Designing a nanobody against 8-oxo-dGTP diphosphatase

The surface our nanobody covers is made of a helix, a neighbouring stretch of strand and the loops around them, with charged and hydrophobic side chains lying close together. It belongs to 8-oxo-dGTP diphosphatase from an Omnitrophica bacterium. Every structure here is computer-generated, and every effect on binding is predicted from those structures rather than measured.

Here is the target: MKSATAGVIWDQDQVLIAKRRKDEYWEFPGGKIEPGESAQECLIREIREELSISIRIEEYLARIQGRFRGRDMDLHAFHAVWVAGDLDLSVHTEVRRIDPLELPQYRFIHEDREIVKIIKP

And here is the starting nanobody: QVQLQESGGGLVQAGGSLRLSCAVSGSNFRILTVDWYRQAPGKQRELVASLVGSGSALYADSVKGRFTITRDNAKNTVYLQMNSLKPEDTAVYYCHAQAISRDDPNATYFYWGQGTQVTVSS

Predicted structure:
Amino acid sequence: MKSATAGVIWDQDQVLIAKRRKDEYWEFPGGKIEPGESAQECLIREIREELSISIRIEEYLARIQGRFRGRDMDLHAFHAVWVAGDLDLSVHTEVRRIDPLELPQYRFIHEDREIVKIIKP
Amino acid sequence: QVQLQESGGGLVQAGGSLRLSCAVSGSNFRILTVDWYRQAPGKQRELVASLVGSGSALYADSVKGRFTITRDNAKNTVYLQMNSLKPEDTAVYYCHAQAISRDDPNATYFYWGQGTQVTVSS
Repeated sequence: MKSATAGVIWDQDQVLIAKRRKDEYWEFPGGKIEPGESAQECLIREIREELSISIRIEEYLARIQGRFRGRDMDLHAFHAVWVAGDLDLSVHTEVRRIDPLELPQYRFIHEDREIVKIIKP
Repeated sequence: QVQLQESGGGLVQAGGSLRLSCAVSGSNFRILTVDWYRQAPGKQRELVASLVGSGSALYADSVKGRFTITRDNAKNTVYLQMNSLKPEDTAVYYCHAQAISRDDPNATYFYWGQGTQVTVSS
């Protein structure tokens, strides 16, 4: 089973969401966990690589498991805080800081819709 | 449990250099990041430099080009080389680590050193 991680990253009262280049759906940024890597290590590494920022992981949010388009999904989600750095995107076409009340206005990839349900006010 | 021991602070004239050290010790934890923060009197603590396990570094704008964070894995020590120091760099510098325990891999733990004073005179 391939596991992945996603970060619900806060800048004060706003959450970061990122638009994928591949299909232009929105996601909480993260990536696939590599062999020998914890989910937290993966998230910190992916965020540094993809967004060029430093985060502090505050809380494990959820483990989301299921099946989508014939593939097993195992997603570890975390609350994190943007500590430093200026956004410099390497893989996404756009990143937005949004009020969580705006989350329903965005079309998220399937697995991240479960995260939206958990964090939506 | 993780322990962090800073050293290398002191008094230096503007334009000078210092190297801070953060010795990291502990067992049953995996270190995610080792960072340097600083706090000047009357100000909030701010991130100065951050180093992830892969070696990628990030710096506050106020220190870019002057400060360098590095790691010596053999000594389990993280360094902050501070060049071209300014009076505005005067602060207590703290080493900080994010870590996870092998006993509770879903929880993230934060550790702070005691801090080391850096004073830059004009």

We number sequentially along each chain, without an antibody numbering scheme. The target's helix presents Gln40, Glu41, Ile44, Arg45 and Arg48, and its strand runs through Ser54, Ile55, Arg56 and Ile57. The binder's CDR1 and CDR2 lie mainly along the helix, CDR3 reaches the strand, and the framework meets the region around the target's Ala84. A script chooses the replacements, and each candidate is built on, and compared with, the best so far, which we call the working design.

1. Introducing serine in place of Arg30, isoleucine in place of Leu58 and arginine in place of Asn106 lowers the binder's predicted affinity. In CDR1, Arg30 forms a salt bridge with the target's Glu41 and a hydrogen bond to its Gly36 backbone. In CDR2, Leu58 rests against the target's Arg48, Ile53 and Gly85, while Asn106 of CDR3 only grazes the surface. The candidate has no reliable placement, and we cannot tell which replacement is responsible. We keep the starting design.

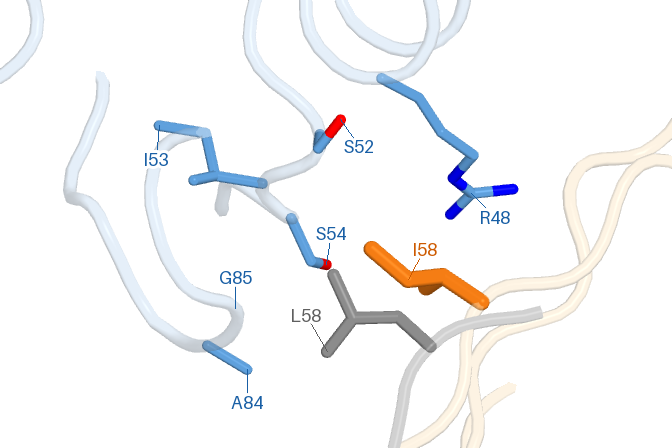
Isoleucine in place of Leu58 near the target's Arg48, Ile53 and Gly85, with the old side chain gray, the new one orange and target residues blue, as in all the close-ups. These views use one predicted model apiece and draw its polar contacts as dashes; only those that persist from model to model count as bonds in the text.

2. With arginine in place of Val52, the modelled complex seems more loosely bound. This CDR2 valine makes a hydrophobic contact with the target's Ile44, whereas the arginine version finds no dependable position. A long, positive side chain probably suits neither Ile44 nor the target's nearby Arg48. Valine stays.

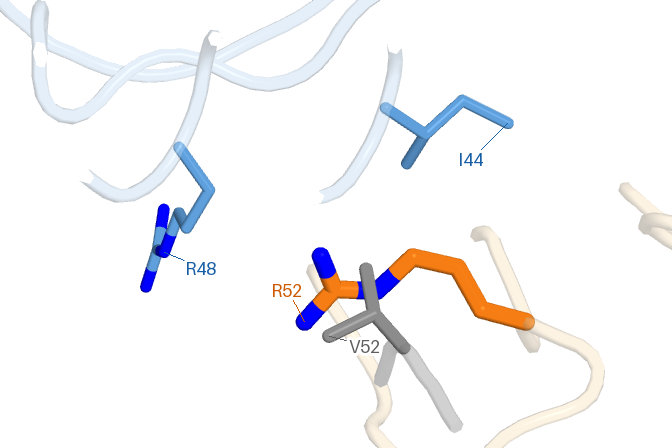
Arginine in place of Val52, with the target's Ile44 and Arg48.

3. Modelling suggests that, with glutamate in place of Thr33, the binder gains affinity. The CDR1 threonine leans on the target's Ile44. Glutamate reaches further, forming a salt bridge with the target's Arg48 and a hydrogen bond to its Ser54, so the gain plausibly comes from meeting these polar partners. Glu33 enters the working design.

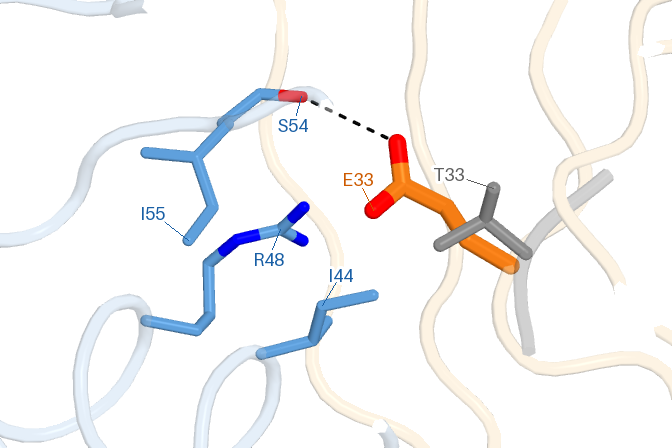
Glutamate in place of Thr33, with the target's Ile44, Arg48 and Ser54.

4. Introducing serine in place of Gly53 raises the predicted affinity. The CDR2 glycine has no lasting contact, and serine merely brushes the target's Glu41. That hardly explains the gain, although serine may also steady the loop, being less flexible than glycine. We carry Ser53 forward.

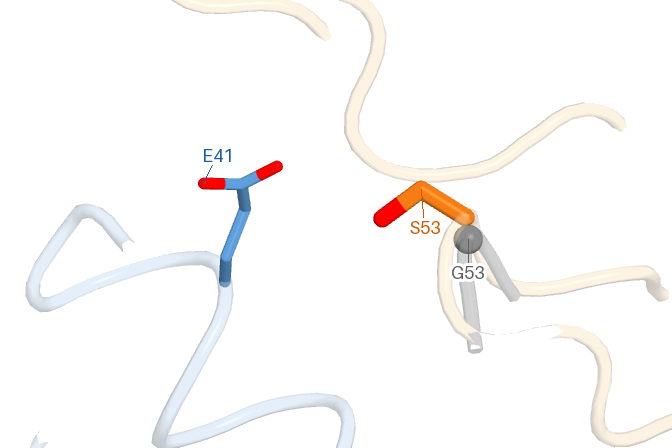
Serine in place of Gly53, with the target's Glu41.

5. With glutamine in place of Glu33, the modelled complex seems about as tightly bound. The salt bridge to the target's Arg48 disappears, and the amide hydrogen-bonds to the target's Ser54. Since the two side chains are so similar in shape, reach and hydrogen bonding may matter here more than charge. Glu33 stays.

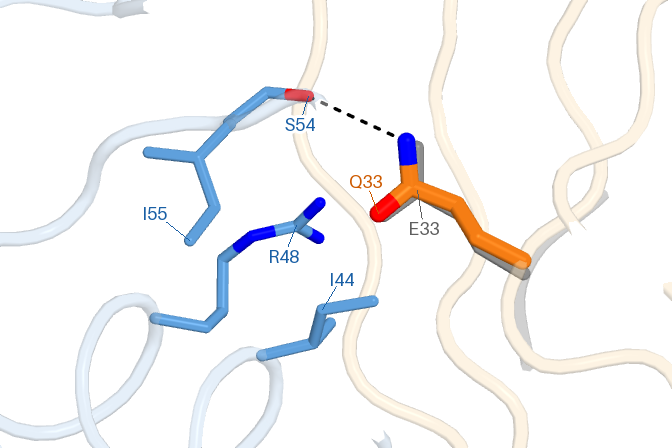
Glutamine in place of Glu33, with the target's Arg48 and Ser54.

6. Modelling suggests that, with tyrosine in place of Gln98, the binder loses a great deal of affinity. This CDR3 glutamine lies against the target's Arg56 and hydrogen-bonds to the backbone of its Ile55 and Ile57. An amide can both donate and accept at a strand's exposed edge, in a geometry that a bulky ring probably cannot copy. The tyrosine version has no convincing placement, and we keep Gln98.

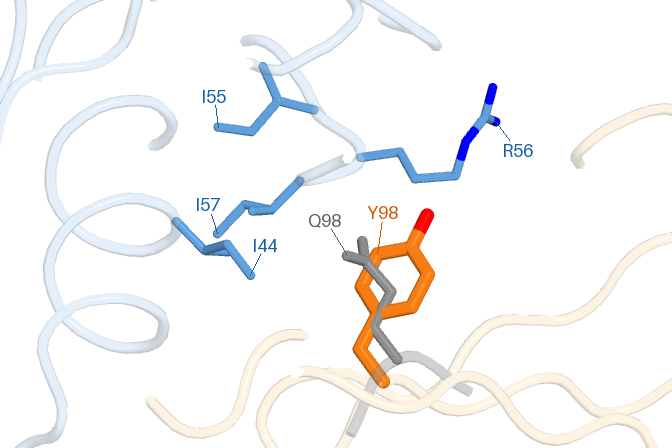
Tyrosine in place of Gln98, with the target's Ile55, Arg56 and Ile57.

7. Introducing phenylalanine in place of Glu33 sharply lowers the predicted affinity. The glutamate that pairs with the target's Arg48 is gone, and the binder's position becomes uncertain. Because neutral glutamine is tolerated, the likelier problem is the ring's bulk or its lack of a polar tip. Glu33 remains.

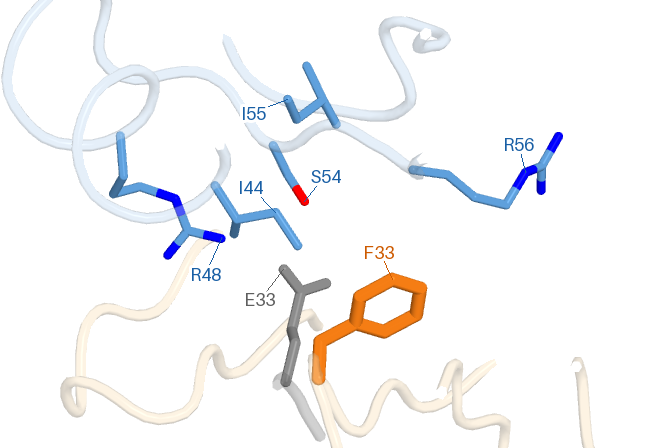
Phenylalanine in place of Glu33, with the target's Ile44, Arg48 and Ser54.

8. With glutamate in place of the binder's Ser54, phenylalanine in place of Leu58 and tyrosine in place of Pro105, the modelled complex seems far more loosely bound. In the working design, that CDR2 serine touches the target's Arg45, Leu58 nestles by its Arg48 and Ile53, and the backbone of Pro105 in CDR3 hydrogen-bonds to its Gln40. All three replacements add bulk, so crowding is possible, but without a trustworthy structure we cannot locate it. We keep none of them.

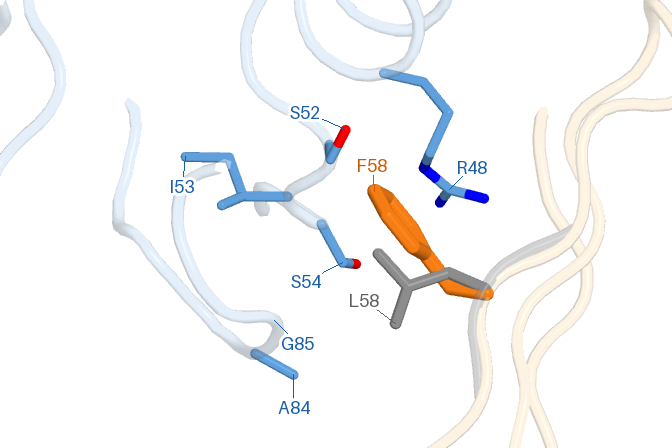
Phenylalanine in place of Leu58, laid onto the earlier design's pose, with the target's Arg48, Ile53 and Gly85.

9. Modelling suggests that, with asparagine in place of Leu58, the binder loses much of its affinity. Asparagine is roughly leucine's size but polar, and no clear binding arrangement emerges. We infer that the patch formed by the target's Ile53, Gly85 and the aliphatic stem of Arg48 prefers a hydrophobic partner. Leu58 stays.

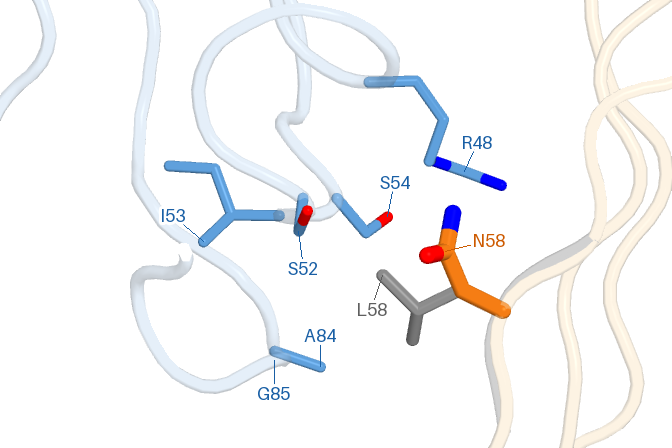
Asparagine in place of Leu58, laid onto the earlier design's pose, with the target's Arg48, Ile53 and Gly85.

10. Introducing aspartate in place of Pro105 leaves the predicted affinity about the same. Proline's backbone hydrogen bond to the target's Gln40 is lost, aspartate finds no regular partner, and the binder's Leu58 slips off the target's Gly85. Those contacts appear dispensable, but nothing is gained, so proline stays.

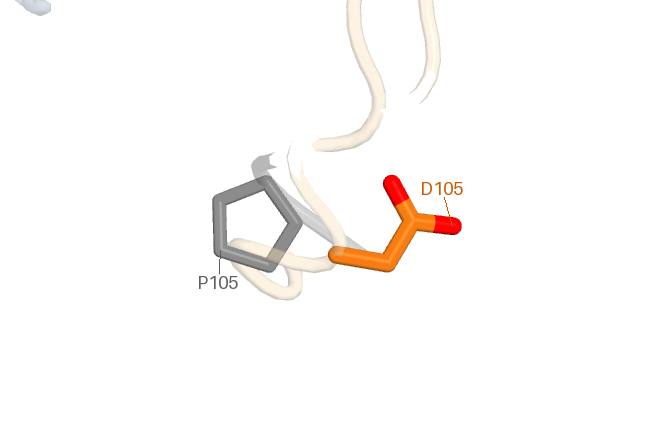
Aspartate in place of Pro105, with no target residue close enough to be drawn.

11. With alanine in place of the binder's Ser54, the modelled complex seems much more loosely bound. Serine sits against the target's Arg45, and removing just its hydroxyl leaves the binder without a reliable position. That contact alone does not explain so large an effect; perhaps the hydroxyl helps shape CDR2. We keep the serine.

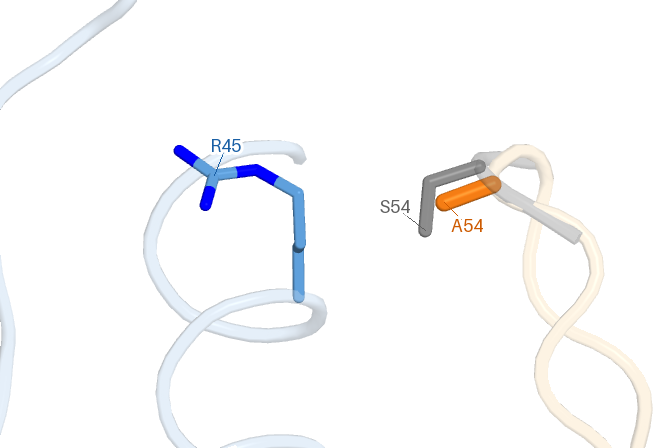
Alanine in place of the binder's Ser54, with the target's Arg45.

12. Modelling suggests that, with aspartate in place of Ser50, the binder loses affinity. This CDR2 serine hydrogen-bonds to the target's Arg48. Aspartate makes a salt bridge there and a hydrogen bond to the target's Ser54, and the framework's Leu47 picks up the target's Val83. However, the binder's Glu33 loses its own bridge to Arg48. The neighbouring acids probably compete for the arginine and repel each other. Ser50 stays.

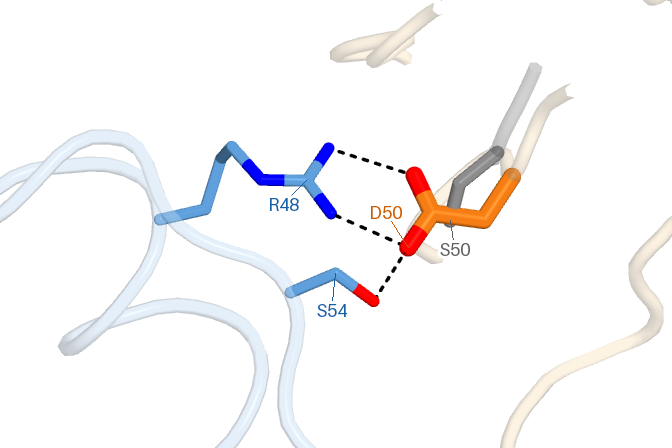
Aspartate in place of Ser50, with the target's Arg48 and Ser54.

13. Introducing isoleucine in place of Glu33, threonine in place of Ala57 and aspartate in place of Ser101 greatly lowers the predicted affinity. Ala57 of CDR2 only skims the target's Arg48, and Ser101 of CDR3 has no consistent contact. Losing the polar Glu33 beside Arg48 is therefore a natural suspect, but the replacements come together and yield no dependable structure. The working design is unchanged.

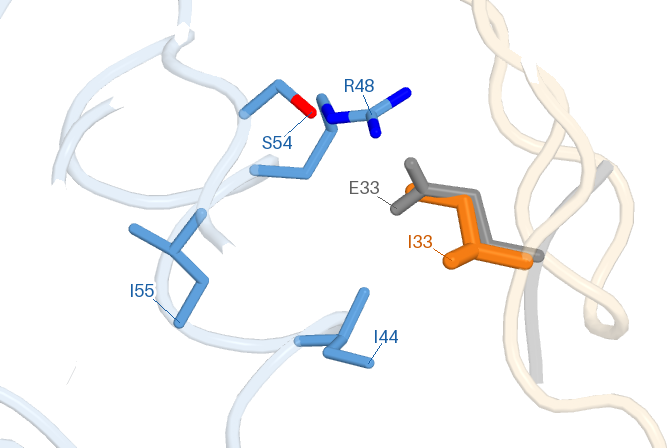
Isoleucine in place of Glu33, with the target's Ile44, Arg48 and Ser54.

14. With isoleucine in place of Val52, the modelled complex seems more tightly bound. Valine reaches only the target's Ile44, while isoleucine also lies against its Arg45 and Arg48. The extra carbon probably fills space along the arginines' nonpolar stems, without the charge that arginine brings to this position. Ile52 joins the working design.

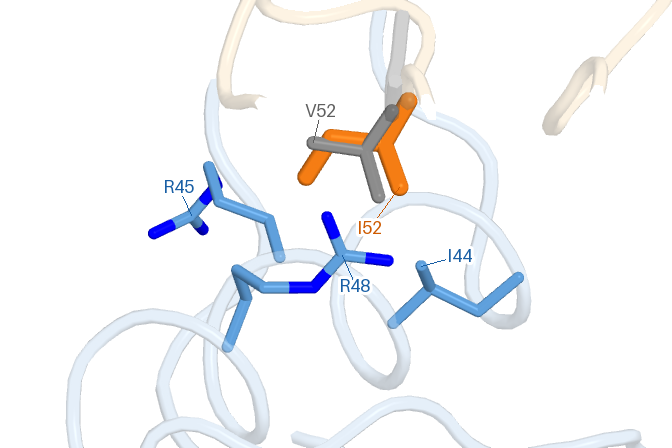
Isoleucine in place of Val52, with the target's Ile44, Arg45 and Arg48.

15. Modelling suggests that, with threonine in place of Ala57, glycine in place of Asn106 and lysine in place of Phe110, the binder gains affinity. In CDR3, lysine keeps phenylalanine's contact with the target's Arg56 and adds a hydrogen bond to its Ile57 backbone. Glycine trades asparagine's packing against the target's Tyr60 for glancing contacts, and threonine, like alanine, just brushes the target's Arg48. Elsewhere, the binder's Leu47 and Leu58 gain contact with the target's Val83 and Ser54, respectively. The binder's Arg30 stops packing against Glu41, though their salt bridge holds, and its Ser56 loses a backbone hydrogen bond to Arg48. Lysine's new bond may help, but we cannot assign the credit, and all three go forward.

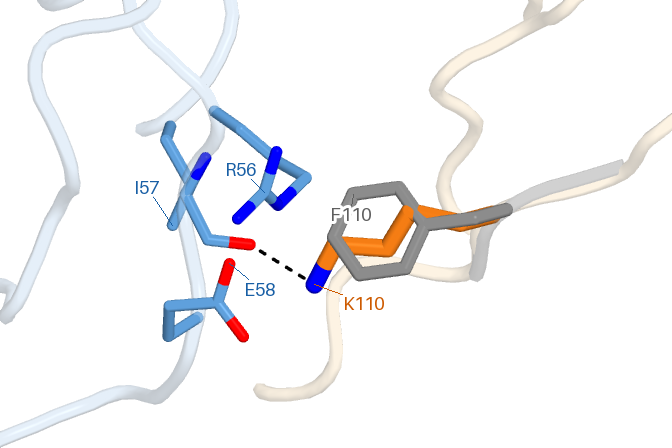
Lysine in place of Phe110, with the target's Arg56, Ile57 and Glu58.

16. Introducing proline in place of Glu33, isoleucine in place of Ser50 and aspartate in place of Ile100 steeply lowers the predicted affinity. The first two remove polar partners of the target's Arg48, and the third puts a charge where CDR3 rests against the target's Gln40. Proline may also distort the backbone. The placement is too uncertain to separate these possibilities, and we keep none of the three.

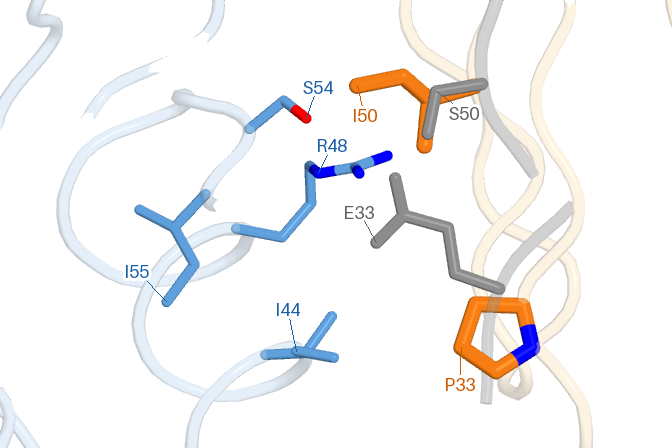
Proline in place of Glu33 and isoleucine in place of Ser50, laid onto the earlier design's pose, with the target's Ile44, Arg48 and Ser54.

17. With leucine in place of Arg30, the modelled complex seems just about as tightly bound. The salt bridge to the target's Glu41 and the hydrogen bond to its Gly36 give way to simple packing against Glu41. Those polar bonds may be worth little once we allow for competition from water. Arg30 stays.

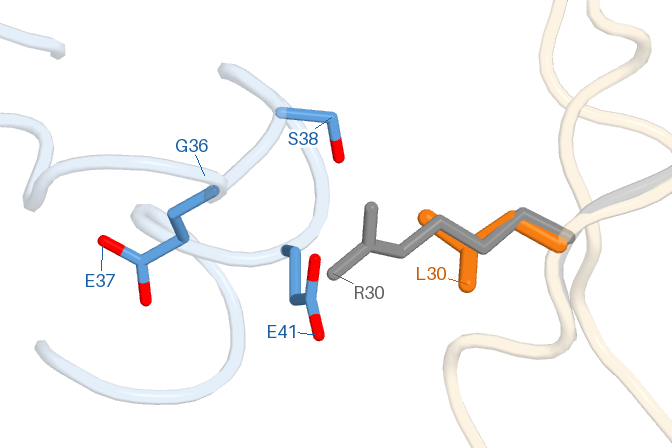
Leucine in place of Arg30, with the target's Gly36 and Glu41.

18. Modelling suggests that, with valine in place of Leu58, the binder loses a great deal of affinity. Valine still touches the target's Arg48 and Ser54 and picks up its Ala84, but loses its Ile53 and Gly85. New hydrogen bonds, from the binder's Ser56 backbone to Arg48 and from its Thr108 to the target's Gln40, do not compensate. Hydrophobicity alone seems insufficient, and leucine's length and shape probably matter too. We keep Leu58.

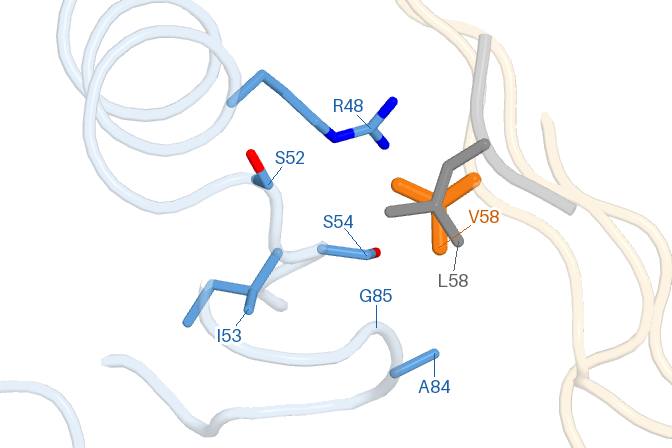
Valine in place of Leu58, with the target's Arg48, Ile53, Ala84 and Gly85.

The best design overall is candidate 15, which carries Glu33, Ile52, Ser53, Thr57, Gly106 and Lys110. It is predicted to bind far better than the starting nanobody, and its interface is modelled with confidence.

Here is its sequence: QVQLQESGGGLVQAGGSLRLSCAVSGSNFRILEVDWYRQAPGKQRELVASLISSGSTLYADSVKGRFTITRDNAKNTVYLQMNSLKPEDTAVYYCHAQAISRDDPGATYKYWGQGTQVTVSS

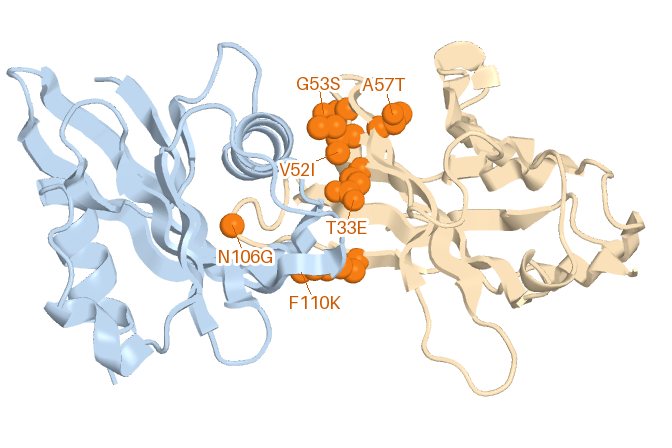
The whole final complex, with the target pale blue, the binder pale orange and the side chains that differ from the start as orange spheres.

So what does this target want? The predictions favor a binder that surrounds the target's Arg48 with both polar and hydrophobic partners. On the polar side, they favor glutamate or glutamine at binder position 33, with a neutral serine at 50. On the hydrophobic side, they favor isoleucine at 52 and leucine at 58; every candidate that changes Leu58 fares worse, including those that change nothing else. They also favor serines at binder positions 53 and 54, the first hydrogen-bonding to the target's Glu41 in the final model and the second lying against its Arg45.

Along the target's strand, the predictions favor hydrogen bonds to the backbone, above all from the binder's Gln98. Lys110 adds to these, although its benefit is seen only together with Thr57 and Gly106. Binder positions 30 and 105 look more forgiving, accepting leucine and aspartate, respectively.

The models argue against aromatic rings at binder positions 33 and 98, arginine at 52, alanine at 54, a shorter or polar side chain at 58, and a second acid at 50 beside Glu33. Across this surface, they favor side chains that fit their neighbours over simply adding opposite charges.